# Fitting a minibinder to an Aspergillus PRELI/MSF1 protein

How can a small helical protein cover a greasy surface while accommodating the polar groups around it? That is the problem posed by this site on a PRELI/MSF1 domain-containing protein from Aspergillus, where aromatic and aliphatic side chains lie alongside flexible loops and charged residues. All structures and effects described here come from computation, not from experiment.

Target sequence: MKVFSSNCTFDYSWNEVSTANWRKYCPWNDKSTHVVGVDTLSRSVDQATGILRTERLITCDQSVPQWVLSLFGGSATSHVYEISYVDPIAKKVTMCSSNLTWSNVLNVQETVIYRPSPSKANSTDFNQEAKITALCGGWQKIKNKVEEASVERFSQNAKRGREGFEAVLEMSRRVFGEQREHEKRQLQS

Starting binder, 63 residues: MERKFRKVLIGFIVWAEEGSPEMEELLKEQKKEEPELFREFAEYMYEKHGDEEEVRKLLDRLF

Backbone model:
Amino acid sequence: MKVFSSNCTFDYSWNEVSTANWRKYCPWNDKSTHVVGVDTLSRSVDQATGILRTERLITCDQSVPQWVLSLFGGSATSHVYEISYVDPIAKKVTMCSSNLTWSNVLNVQETVIYRPSPSKANSTDFNQEAKITALCGGWQKIKNKVEEASVERFSQNAKRGREGFEAVLEMSRRVFGEQREHEKRQLQS
Amino acid sequence: MERKFRKVLIGFIVWAEEGSPEMEELLKEQKKEEPELFREFAEYMYEKHGDEEEVRKLLDRLF
């Protein structure tokens, strides 16, 4: 098992981040993962805590060579299972995901946490951890190298994912800003 | 058949994707330790996918 860990701070409030939507991609399976389907399996609010729990099935297009697909009898799509928790009182978003496709060969378990930054106003801390385990039999040295390669690939995809999310946040801030200006002009008239 | 090849397949696929010299050497070491498994894997891969240039190049480097 190898662990990837990443931390950063977005210059956006927790409310902006929690509203801006989150798309989980499965970066460990190919060089580019495209989400082609998101199915909500369940959604509920815990009456005692107010915590919103959402289960999703994420379907991704894989950029995987046809010869690889034929070896496993699979399709060009892969599936990731995600559970998310939005706690509006604690101002904490937790997202836990795991691969369903190829999970008996390589398992990736990811946890992402968003919290208001304690040290910077109107900012959100992002904490990401991924545990990657090669489950195929064989040599420990090869398993270790497979896990190392998978962590490196996950790190590269995670960097692109953070950049993409920041672009979504920037666009969201523009849209909300334009809407607020429009609403202010209507009230002044 | 596919189960016994899994110990070779994942390393081979990662090597195909990255081109890592370290993974190539590890696969060659495994081949020395499990020559029968690697012979069966080679026969299967050349028959099923040997007409694919990229696969053939990788197989030729390993075997």

At the outset, the binder's first helix lies against target Trp67, Leu71, Phe72 and Val146, among others. Its second helix meets target Trp139, Ile142 and Lys145, while its third and fourth helices also reach Trp67. Each variant is compared with the working design, the best one up to that point.

## 1. E2N and E34M

If I introduce E2N and E34M, does predicted binding go down?

Result: Yes, it drops sharply. Both binder glutamates sit in loops, with Glu2 grazing target Leu71 and Glu34 grazing target Trp139. The variant removes their negative charges and cannot be placed on the target with confidence. Such faint original contacts do not explain the loss, and neither mutation can be blamed alone.

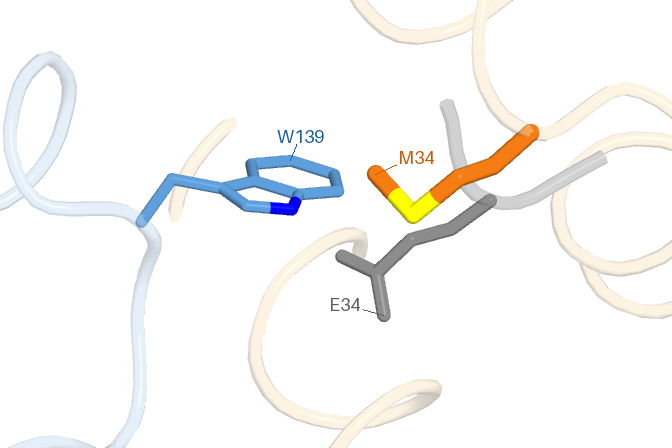
E34M near target Trp139, with the old side chain in gray, the new one in orange and target residues in blue. These views use one predicted model apiece and draw its polar contacts as dashes; the text follows the consensus of the predictions, so the two can differ.

## 2. V8L and L9A

What happens to predicted binding if we go with V8L and L9A?

Result: It improves greatly, and this becomes the working design. In the binder's first helix, Val8 has no stable target contact, whereas the longer Leu8 reaches target Trp139. Position 9 trades leucine against target Leu71 for alanine against Phe72. Binder Arg6 and Lys7 also gain hydrogen bonds to the backbone of target Asn104 and Gly137, respectively. More reach at one position and less bulk at the next may seat the helix better, though their contributions cannot be separated.

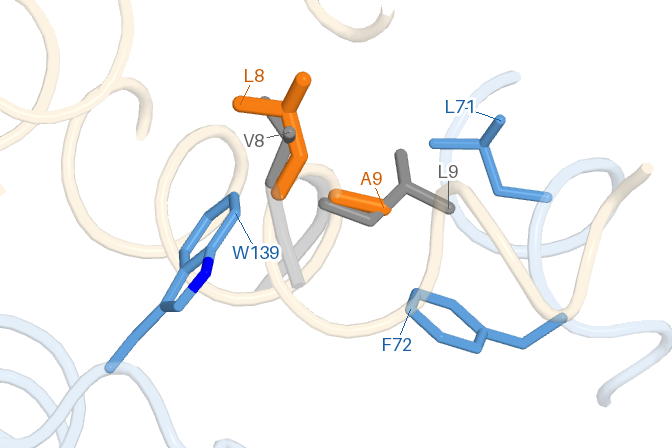
V8L and L9A with target Leu71, Phe72 and Trp139.

## 3. E22F

Could E22F give the binder a tighter hold on the target?

Result: No, the predicted hold is far looser. Glu22, in the binder's second helix, rests against target Lys145 and forms a salt bridge with it, despite the nearby negative charge of target Glu148. With phenylalanine, no reliable binding arrangement emerges. The charge pairing probably matters more than any relief from repulsion.

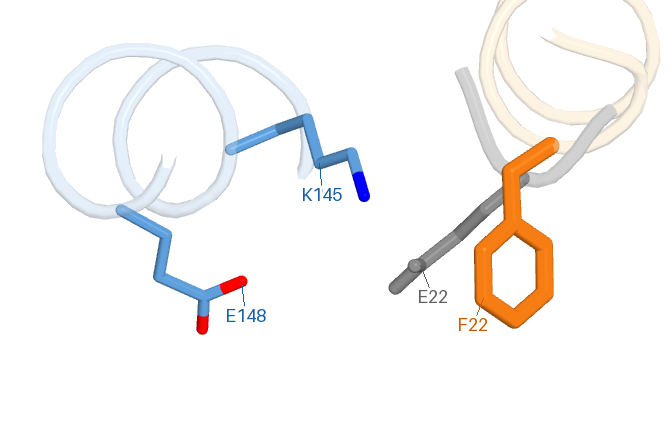
E22F beside target Lys145 and Glu148.

## 4. Q30R

If I introduce Q30R, does predicted binding go down?

Result: No, it holds steady. Glutamine and arginine at this second-helix position both lie against target Trp139 and Ile142, and binder Met23 gains a contact with Ile142. Either side chain can presumably offer its hydrocarbon stem to this patch. The working design keeps Gln30.

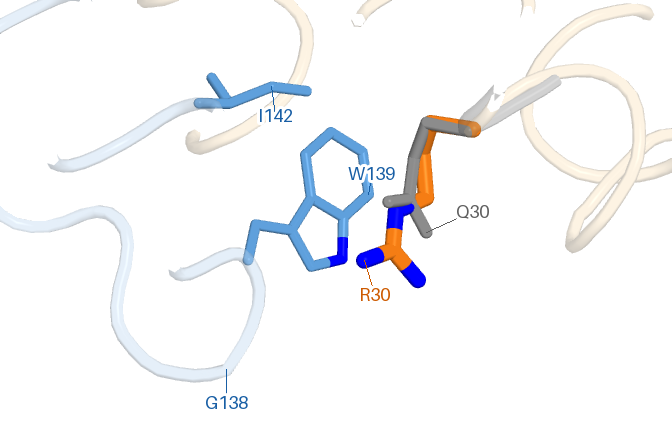
Q30R with target Gly138, Trp139 and Ile142.

## 5. E2W and V55L

What happens to predicted binding if we go with E2W and V55L?

Result: It gets much weaker. The binder's loop residue Glu2 has no lasting target contact, while Trp2 settles against target Phe72 and Val105. In the fourth helix, Leu55 touches target Trp67 just as Val55 does. The contacts do not account for the decline or single out either mutation, but they show that added hydrophobic contact is no guarantee of improvement.

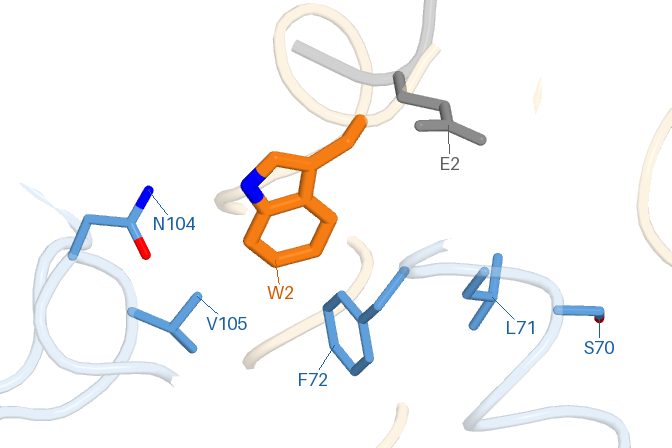
E2W near target Leu71, Phe72 and Val105.

## 6. E2D

Could E2D give the binder a tighter hold on the target?

Result: No, the predicted hold stays similar. Aspartate shortens this loop side chain but keeps its charge, and neither residue engages the target consistently, which may explain the indifference. Binder Glu18 picks up a contact with target Ala149 without evident benefit. Glu2 stays.

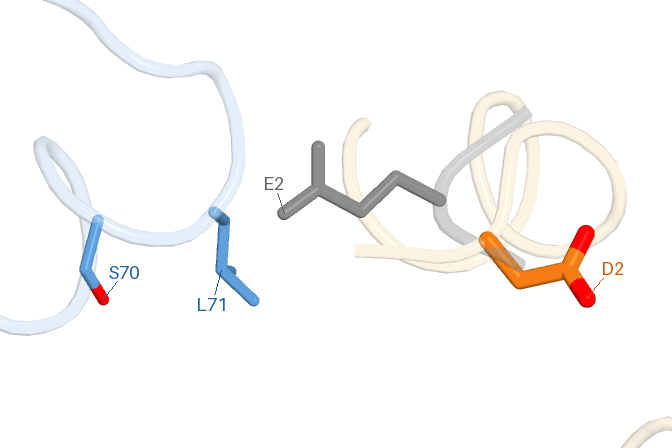
E2D near target Ser70 and Leu71.

## 7. L26I

If I introduce L26I, does predicted binding go down?

Result: Yes, it drops. Leu26, in the binder's second helix, nestles against target Ile142 and the lysines at 141 and 145. Isoleucine keeps these neighbours, and binder Glu29 even gains a salt bridge to Lys141. The contacts alone give no reason for the drop. Isoleucine branches closer to the backbone, so it may fit the space or the helix less well.

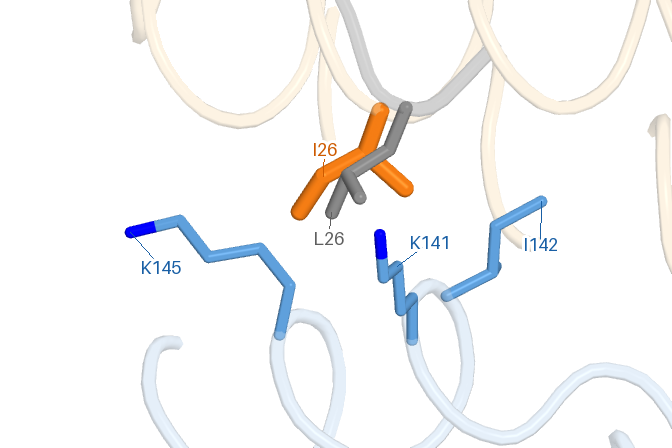
L26I against target Lys141, Ile142 and Lys145.

## 8. L26F

What happens to predicted binding if we go with L26F?

Result: It becomes far weaker. Binder Phe26 keeps target Ile142 but exchanges Lys141 and Lys145 for Trp139. Although binder Val14 now meets Lys145, Leu8 loses Trp139, and Lys7 loses both target Cys136 and its hydrogen bond to Gly137. The ring seems to disturb the neighbouring helix. Together with L26I, this suggests that the site needs leucine's shape as well as its greasiness.

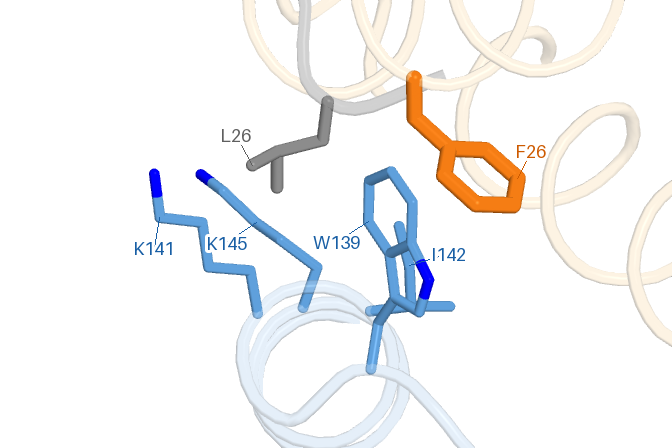
L26F with target Trp139, Lys141, Ile142 and Lys145.

## 9. R6V and K7L

Could R6V and K7L give the binder a tighter hold on the target?

Result: No, a much looser hold is predicted. These first-helix mutations remove side chains able to donate hydrogen bonds, and the bonds to the backbone of target Asn104 and Gly137 disappear. Val6 instead touches target Cys136, while Leu7 retains Cys136 and Trp139 and adds Ile142. Binder Ala9 also loses target Phe72, and Ile10 loses Cys136. The new packing apparently cannot replace the polar anchors, though each mutation's share is unknown.

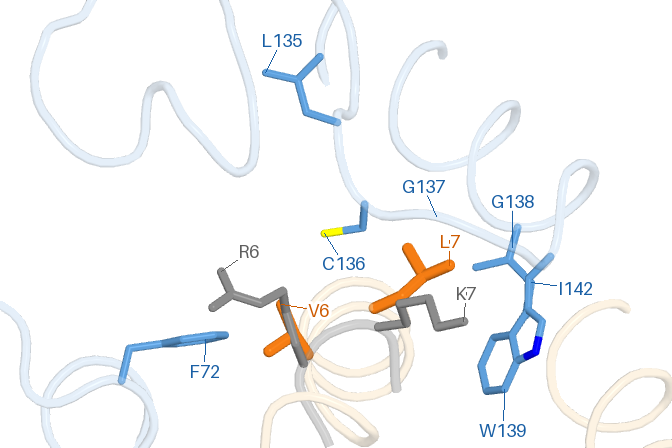
R6V and K7L with target Cys136, Gly137, Trp139 and Ile142.

## 10. K7V and M23Y

If I introduce K7V and M23Y, does predicted binding go down?

Result: Yes, steeply, and the modelled complex becomes uncertain. In the working design, binder Lys7 lies along target Cys136 and Trp139 and bonds to the Gly137 backbone, while second-helix Met23 covers target Lys145 and Val146. Valine lacks lysine's reach and amino group, and tyrosine is bulkier and stiffer than methionine. Either could be responsible.

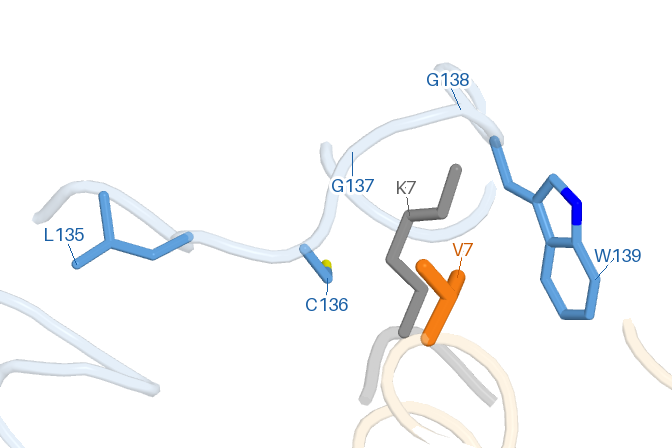
K7V beside target Cys136, Gly137 and Trp139.

## 11. L8I and E18Y

What happens to predicted binding if we go with L8I and E18Y?

Result: It weakens greatly. In the binder's first helix, Ile8 fails to keep leucine's contact with target Trp139. Tyr18 rests on target Ala149, where Glu18 only brushes Ala149 and Lys145. Binder Arg6 and Lys7 lose their hydrogen bonds to the target backbone, and Lys7 shifts from target Cys136 to Gly138. The helix may be seated less well, but this pair does not reveal which mutation causes that.

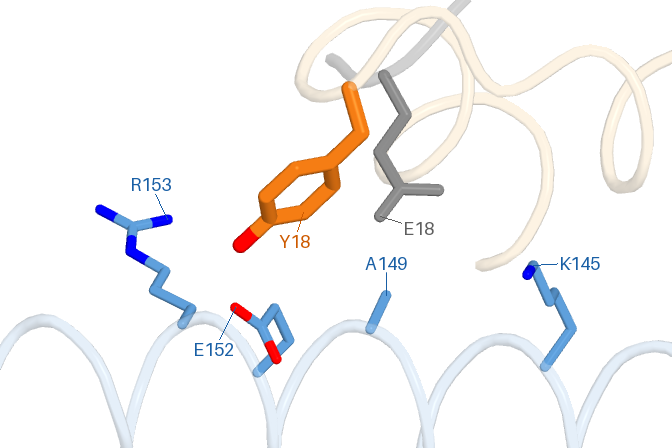
E18Y near target Lys145, Ala149 and Arg153.

## 12. Y44L

Could Y44L give the binder a tighter hold on the target?

Result: No, the predicted hold is about the same. Tyr44, in the binder's third helix, touches target Leu71, and the smaller leucine does not maintain that contact. This suggests that the ring contributes little. The working design retains Tyr44.

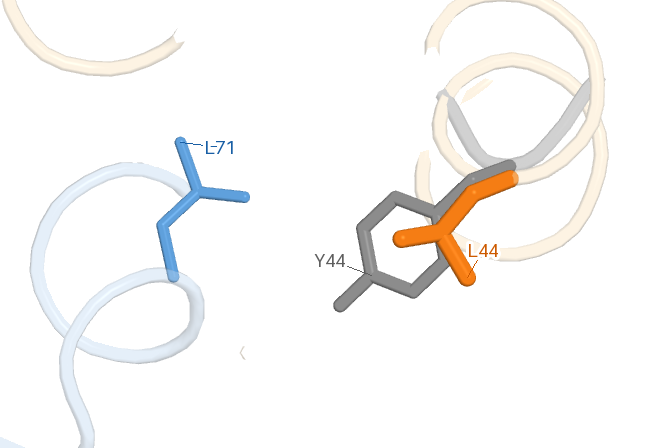
Y44L beside target Leu71.

## 13. V14T

If I introduce V14T, does predicted binding go down?

Result: No, it goes up, and Thr14 joins Leu8 and Ala9 in the working design. Both valine and threonine at this first-helix position contact target Val146, so the contacts leave the gain unexplained. Threonine keeps the branched shape while swapping a methyl for a hydroxyl, which might suit a partly exposed spot.

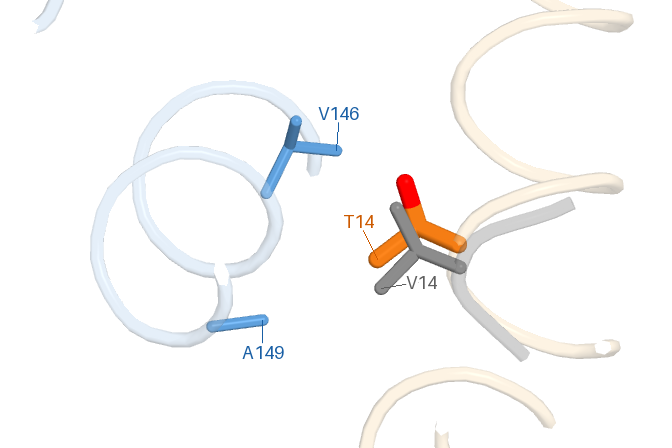
V14T with target Val146 and Ala149.

## 14. G11I and F38W

What happens to predicted binding if we go with G11I and F38W?

Result: It gets far weaker, with no dependable placement on the target. Gly11, in the binder's first helix, just skims target Ile142 and Val146, and third-helix Phe38 leans on target Trp139. Both mutations add bulk, so crowding is plausible, but it cannot be assigned to either one.

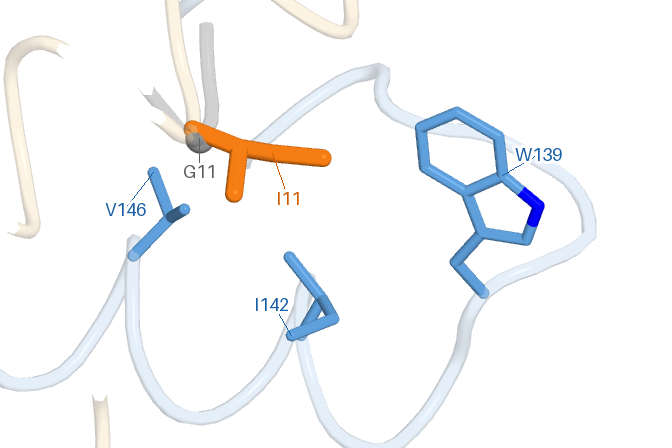
G11I facing target Trp139, Ile142 and Val146.

## 15. A9Y

Could A9Y give the binder a tighter hold on the target?

Result: No, the predicted hold is looser. Binder Ala9 now sits against target Leu71 and Phe72, whereas tyrosine keeps only Leu71. Along the same helix, Ile10 gives up target Cys136 and Val146 for Trp102, and Ile13 trades Phe72 for Leu71. The large ring probably displaces the helix, consistent with the earlier gain when L9A accompanied V8L.

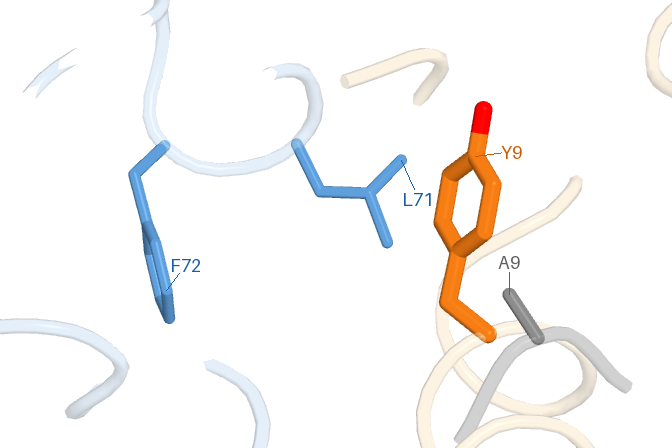
A9Y against target Leu71 and Phe72.

## What does this target want from a binder?

The best design carries V8L, L9A and V14T. Its modelled interface is confident, and its predicted binding is far better than at the start.

Final sequence: MERKFRKLAIGFITWAEEGSPEMEELLKEQKKEEPELFREFAEYMYEKHGDEEEVRKLLDRLF

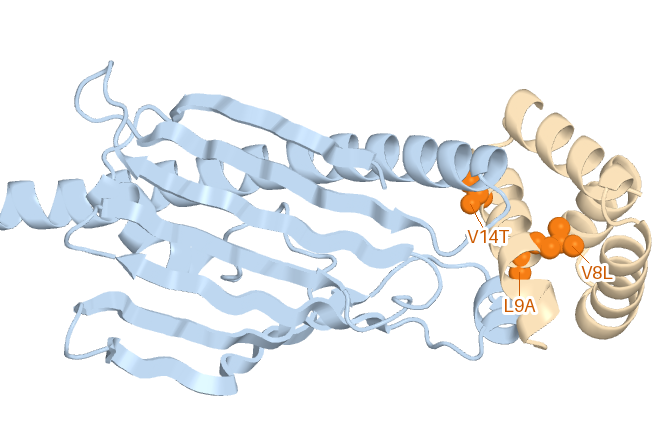
The whole final complex, with the target in pale blue, the binder in pale orange and side chains that differ from the start as orange spheres.

The predictions favor a closely seated first helix, with leucine at binder position 8 reaching target Trp139, a small residue at 9 against Leu71 and Phe72, and threonine at 14 on Val146. Binder Ile10, Phe12 and Ile13 supply further hydrophobic contact, though they are not varied here. In the second helix, leucine is preferred at 26, against target Ile142 and its flanking lysines.

They also favor keeping polar partners around this core: binder Glu22 for target Lys145 and, on evidence from paired mutations only, Arg6 and Lys7 near the target's loop backbone. Binder positions 30 and 44 tolerate the substitutions tried, and position 2 accepts either acid. The changes to avoid are aromatic rings at 9, 22 or 26, isoleucine at 26, and extra hydrophobic contact that comes at the expense of hydrogen bonds or salt bridges.